# Designing a nanobody against the enamine deaminase RidA

The target is the enamine deaminase RidA (YjgF/YER057c/UK114 family) from Actinomycetota.

Target sequence: MSDWVSFRPPGTPHPFALAIASDQAVFVSGLSGHDPETGELPDDIPAQARQAMLNLKASLEASGSSLDEIVWFHPYVTKREYALEMDEVIKEFIGEIPPASGALVICDLAFPGMRLEFEAVAVKGARRVAHPANG

Starting nanobody, numbered sequentially rather than by an antibody scheme: QVQLVESGGGLVQAGGSLRLSCAASGYTSSENMLGWFRQAPGKEREGVAAMEYDGESQLYADSVKGRFTISRDKGKNTVYLQMDSLKPEDTATYYCAAIKLTRYGPIKIQWGQGTQVTVSS

All structures and effects here are computed, not measured, and may not reflect real binding.

## The CDR3 tip and its neighbours

Design 1, with M33F, G105F and P106G, is predicted to lower affinity. In the starting nanobody, our first baseline, M33 in CDR1 rests on target F7. In CDR3, G105 only grazes the target, while P106 sits against target A58, S59 and A62. The variant cannot be placed reliably, so no single mutation can be blamed.

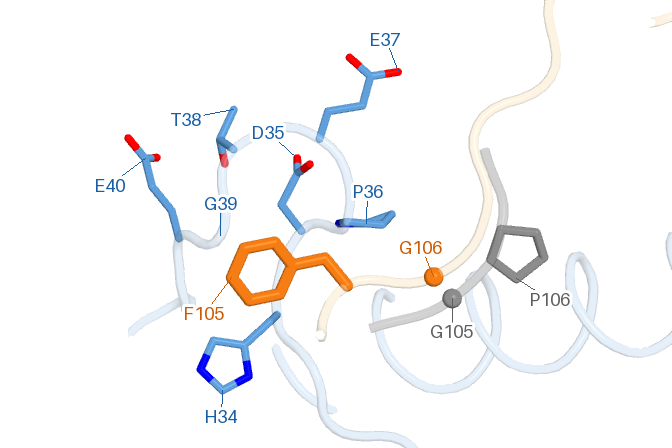
G105F and P106G overlaid on the earlier pose near target H34 to E40, with old side chains gray, new ones orange and target residues blue. In every panel, a dashed line is a polar contact in that particular model; the text goes by what most predictions agree on, which may be fewer bonds.

After Y104Q and G105S in design 2, the binder is predicted to bind more loosely. Baseline Y104 lies against target H34, P36 and G39, and its backbone hydrogen-bonds to target N55. Removing the ring while stiffening the neighbouring glycine may disturb the tip, though the new pose is too uncertain to say.

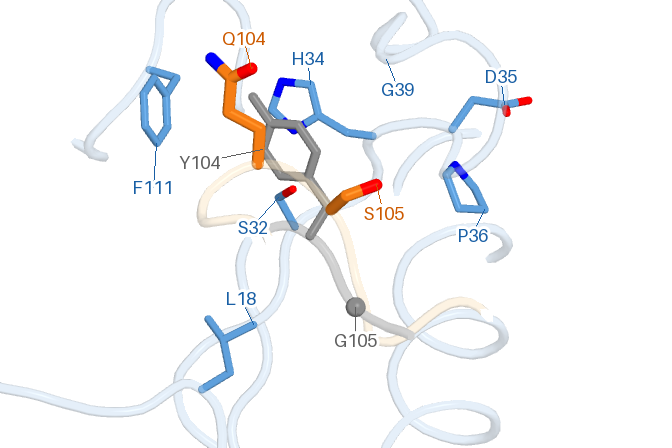
Y104Q and G105S near target L18, H34, P36 and G39.

The expected consequence of L59N and Y104I in design 3 is much weaker binding. L59 in CDR2 nestles among target V5, F7, A21, S22 and S63, a largely nonpolar patch that should suit asparagine poorly. The Y104 ring goes too, and no dependable pose emerges to separate the effects.

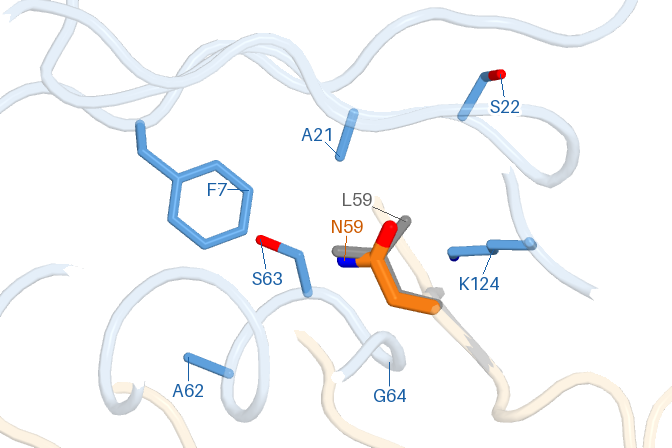
L59N overlaid on the earlier pose, near target F7, A21, S22 and S63.

Versus the baseline, design 4, with E52L, Y104R and P106F, is predicted to bind worse. E52 in CDR2 touches target V5, where leucine seems chemically reasonable, but the CDR3 tip also takes on a positive charge and a bulky ring. The model finds no convincing arrangement, leaving the cause open. The starting nanobody remains the baseline.

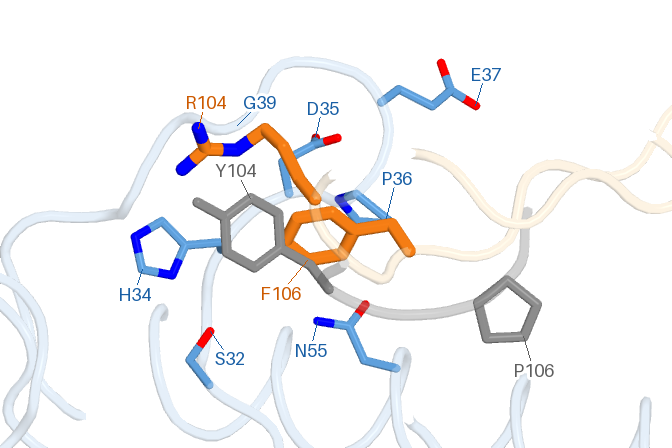
Y104R and P106F overlaid on the earlier pose, near target H34, P36, E37 and N55.

## The target's N-terminal strand and the helix around A58

Design 5, with M33F and I109F, is predicted to enhance affinity. M33 reached only target F7, whereas F33 covers V5 as well. I109 in CDR3 had no consistent partner, but F109 lies on target A58 and A62, whose small side chains leave room for a ring.

Elsewhere, the binder's framework F37 meets target A62 and its L101 reaches R8. The tip shifts, with binder Y104 leaving target P36 and G39 for F111, and binder P106 leaving A58. Broader hydrophobic coverage probably explains the gain, though the credit belongs to the pair. This becomes the baseline.

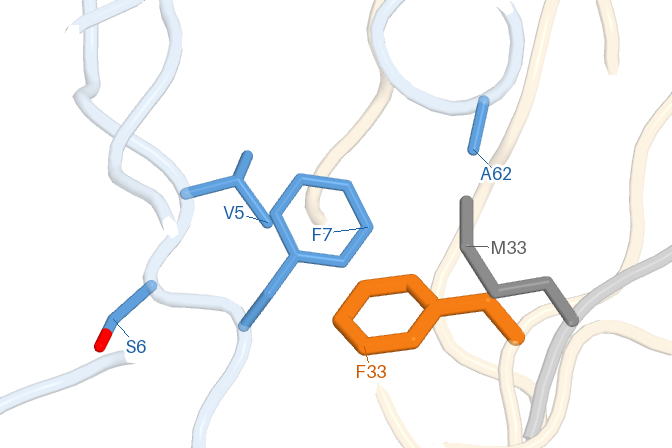
M33F beside target V5, S6, F7 and A62.

After P106G alone in design 6, the binder is expected to bind tighter. In the current baseline, P106 contacts target H34, P36 and N55, while glycine merely brushes L18 and P36. However, binder T102 now leans on target P36 and hydrogen-bonds to its backbone, and binder Y104 trades F111 for E37. Binder F37 slips off target A62.

My reading is that removing proline's constraint lets the loop settle better, outweighing the lost contacts. P106G is carried forward. It was also in design 1, so a losing combination does not condemn each of its members.

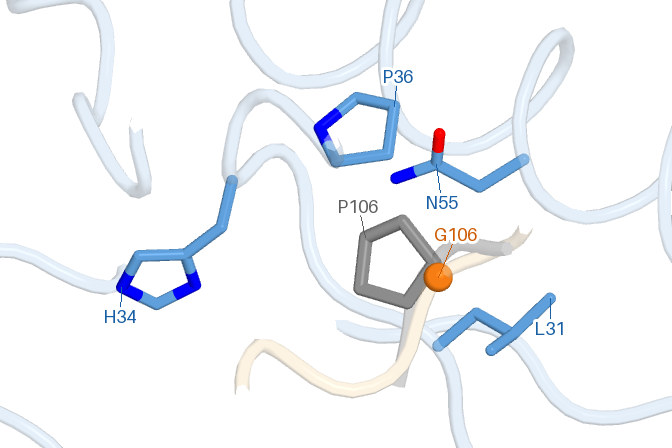
P106G near target L31, H34, P36 and N55.

The predicted consequence of L101I and G106E in design 7 is greatly weakened binding. L101 in CDR3 lies along target F7, R8 and P9, and isoleucine changes its shape. Glutamate takes away the flexibility of G106 and adds charge near target L18 and P36. That could be costly, but there is no trustworthy pose to check it against.

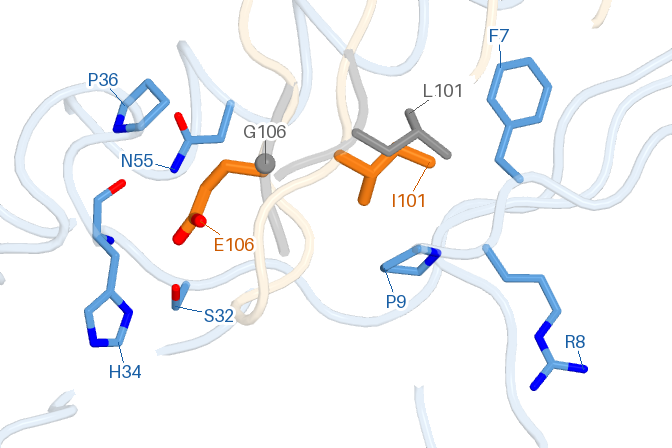
L101I and G106E near target F7, R8, P9, H34 and P36.

Compared with the baseline, design 8, with L59A and I107D, is expected to bind far worse. Alanine cannot fill the space L59 occupies beside target V5 and F7. Aspartate puts a charge where I107, in CDR3, now lies against target L18, A58 and S59. Both plausibly remove hydrophobic burial, although the modelled complex is too uncertain to confirm it. Design 6 stays the baseline.

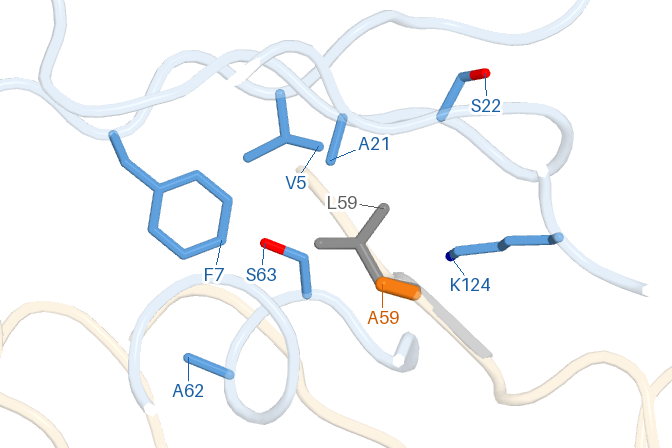
L59A overlaid on the earlier pose, near target V5, F7, A21 and S63.

## CDR3 and the target loops around P9 and P36

Design 9, with L101V and G105F, is predicted to raise affinity. V101 keeps leucine's contacts with target F7, R8 and P9 and adds L18. G105 only skimmed target L18 and L31, but F105 settles against P9, F16, A17 and L18. Binder F37 and I107 also reach target A62.

The ring appears to fill an unused hydrophobic site, and the smaller valine may make room for it. G105F was also in design 1, so its value may depend on its neighbours. Both mutations join the baseline.

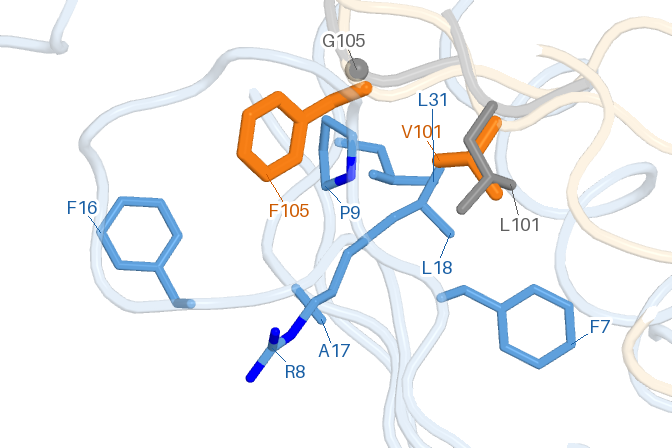
L101V and G105F among target F7, P9, F16, A17 and L18.

After V101W and R103A in design 10, the binder is predicted to bind much more loosely. W101 keeps valine's partners and adds target P10, while A103 loses arginine's faint touch on P9 and P10. Meanwhile, binder E52 comes off target V5, and binder Y104 comes off E37 and T38. Tryptophan may be bulky enough to push other parts of the interface away, though R103A could contribute. Both are dropped.

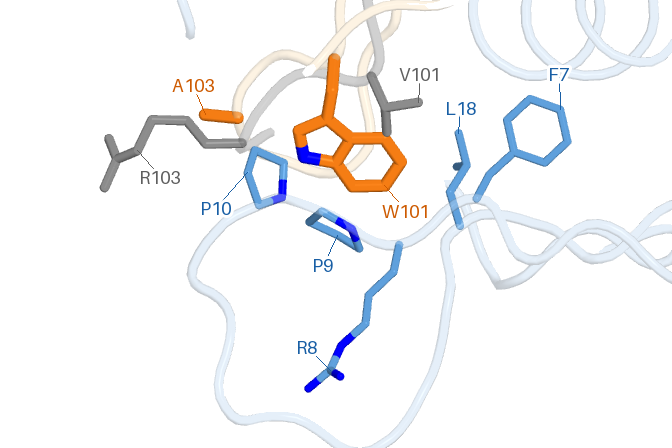
V101W and R103A near target F7, R8, P9, P10 and L18.

The expected consequence of Q58K and Y104H in design 11 is roughly preserved binding. Q58 in CDR2 had no regular partner, and lysine only grazes target D23, without a salt bridge. H104 keeps tyrosine's contacts with target T38 and G39 and exchanges E37 for P36, while binder F37 loses A62. Tyrosine therefore seems replaceable here, but design 9 remains the baseline.

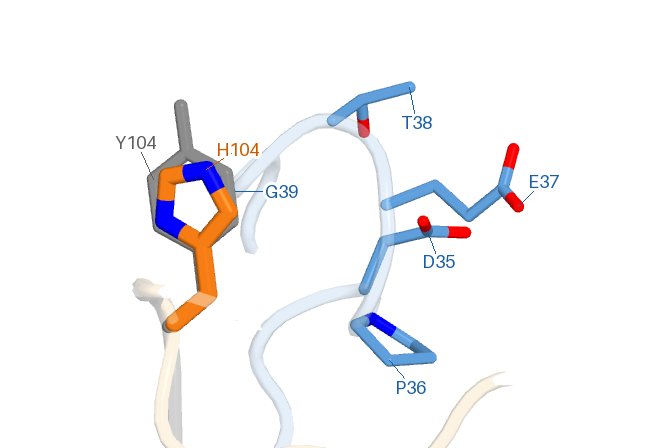
Y104H beside target D35, P36, E37, T38 and G39.

Versus the baseline, design 12, with S57G, R103E and Y104N, is predicted to bind better. Position 57 in CDR2 stays marginal, losing a faint contact with target D3 and still brushing V5. E103 rests on target P10, which arginine hardly reached. N104 leaves target E37, T38 and G39 to sit against H34 and hydrogen-bond to the backbone of D35.

Binder K108 gains target P36, while binder T102 loses its hydrogen bond there. A short amide is well suited to an exposed loop backbone, but the gain cannot be assigned to any one mutation. All three enter the baseline.

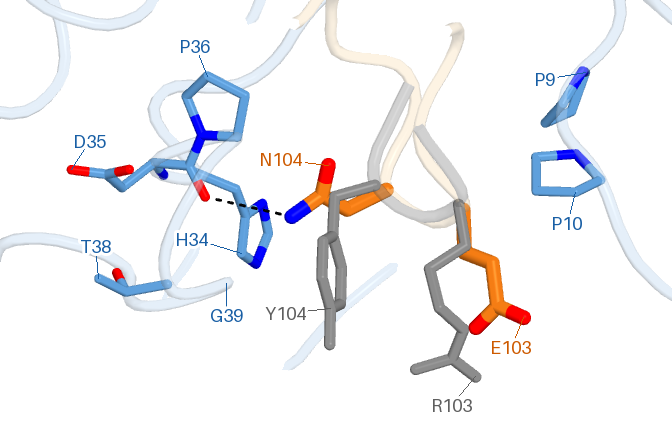
R103E and Y104N near target P10, H34, D35 and P36.

## The patches around target F7 and L18

Design 13, with F33V alone, is predicted to lower affinity sharply. The baseline ring spans target V5 and F7, whereas valine reaches only F7. Binder N104 also loses its hydrogen bond to target D35. Hydrophobicity alone is evidently not enough: position 33 seems to need the reach to cover both residues, which may also steady the whole pose.

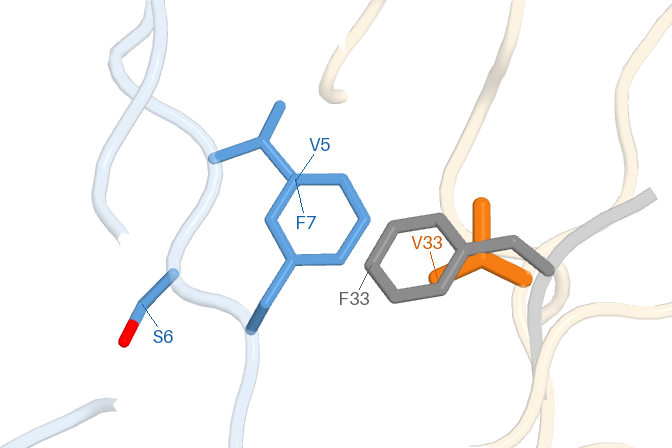
F33V beside target V5, S6 and F7.

After F33V and G57D in design 14, the binder is expected to bind far more loosely. This time V33 scarcely reaches even target F7. D57 makes closer contact than glycine, with target V5 and D3, but that brings like charges together. Binder N104 again loses its bond to target D35, and binder K108 leaves P36. Since F33V alone is already so costly, any added penalty from repulsion is uncertain.

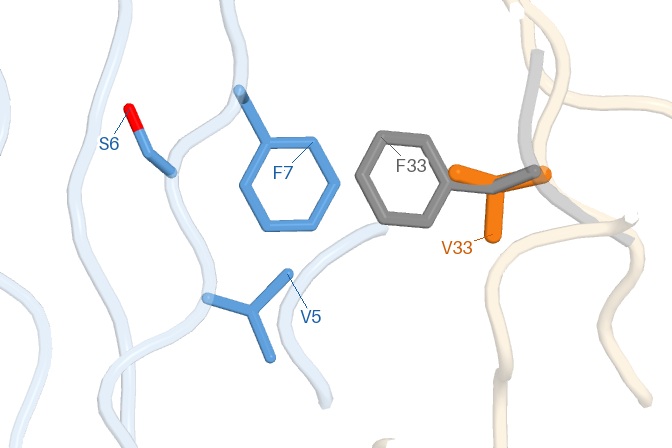
F33V in design 14, next to target V5, S6 and F7.

The modelled consequence of L59I and F105V in design 15 is much weaker binding. I59 keeps target V5, F7 and S63 but loses A21 and S22. V105 has no lasting contact where phenylalanine touched target P9, H14, F16, A17 and L18. Binder E103 loses target P10 and binder N104 its hydrogen bond, while binder A61 picks up G64. Both replacements are hydrophobic, which points to size and shape as the problem.

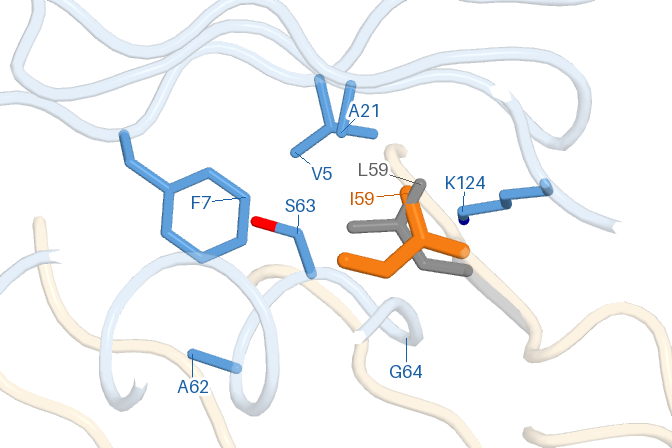
L59I among target V5, F7, A21, S63 and G64.

Against the baseline, design 16, with N104T and F105D, is expected to bind worse. T104 stays on target H34 but lacks asparagine's bond to D35. D105 retains only target L18 and brings a charge to a hydrophobic site, which probably hurts. Binder E103 leaves target P10, and binder N32 gains a hydrogen bond to the backbone of target R8. The drop is milder than in design 15, but the accompanying mutations prevent ranking aspartate against valine.

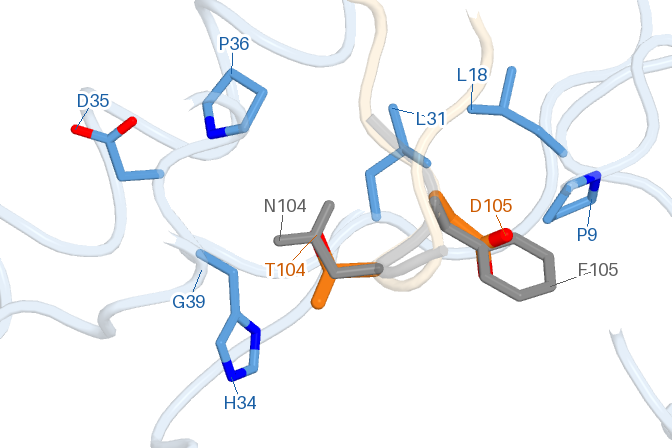
N104T and F105D near target P9, L18, H34 and D35.

Design 17, with L59R alone, is predicted to reduce affinity greatly. Arginine hydrogen-bonds to the backbone of target A62 and keeps S63, but abandons V5, F7, A21 and S22. The neighbouring framework lets go too: binder Y60 loses its backbone hydrogen bond to target K124, and binder D62 leaves K124 and G125.

New hydrogen bonds from binder T102 and N104 to the backbone of target P36 do not compensate. Leucine's snug nonpolar fit appears to anchor this side of the interface, consistent with the losses in designs carrying asparagine, alanine or isoleucine here.

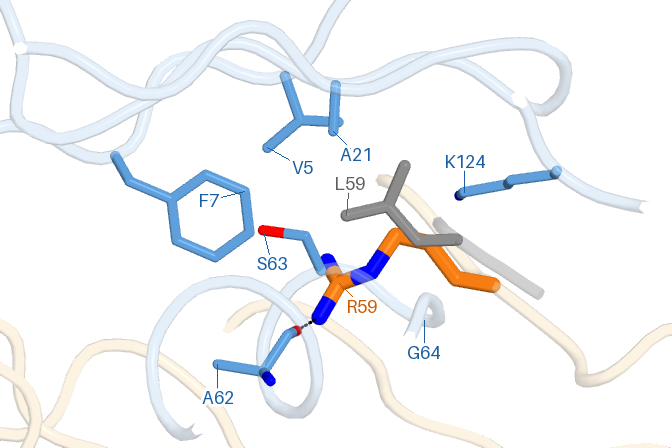
L59R near target V5, F7, A62, S63 and K124.

## What RidA wants from a binder

The best overall is design 12, which carries M33F, S57G, L101V, R103E, Y104N, G105F, P106G and I109F. It has a confidently modelled interface and is predicted to bind far better than the starting nanobody.

Final sequence: QVQLVESGGGLVQAGGSLRLSCAASGYTSSENFLGWFRQAPGKEREGVAAMEYDGEGQLYADSVKGRFTISRDKGKNTVYLQMDSLKPEDTATYYCAAIKVTENFGIKFQWGQGTQVTVSS

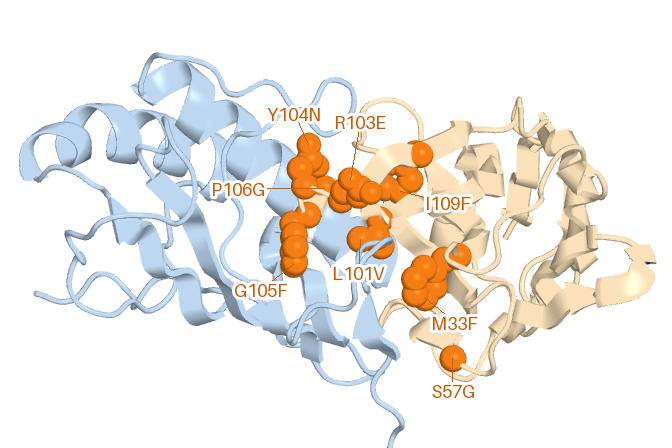
The final complex, with the target pale blue, the binder pale orange and side chains that differ from the start as orange spheres.

The predictions favor well-fitted hydrophobic side chains. The clearest cases are binder F33 and L59 over target V5 and F7, each supported by a single mutation. Evidence from combinations favors a ring at binder 105 against target P9, F16 and L18, a compact valine at 101 beside it, and nonpolar I107 and F109 on the helix at target A58 and A62.

They also favor a flexible glycine at binder 106, with polar groups around the core. In the final model, binder N104 and Y60 hydrogen-bond to the target backbone, and binder E44, R45 and K108 form salt bridges with target K57, E61 and E37 respectively, though these bridges are untested by mutation.

The predictions argue against shrinking binder 33 or 105, replacing L59, or putting tryptophan at 101, and more tentatively against acidic residues at 57 or 105 to 107. In these models, an extra contact or hydrogen bond does not pay for a displaced hydrophobic anchor.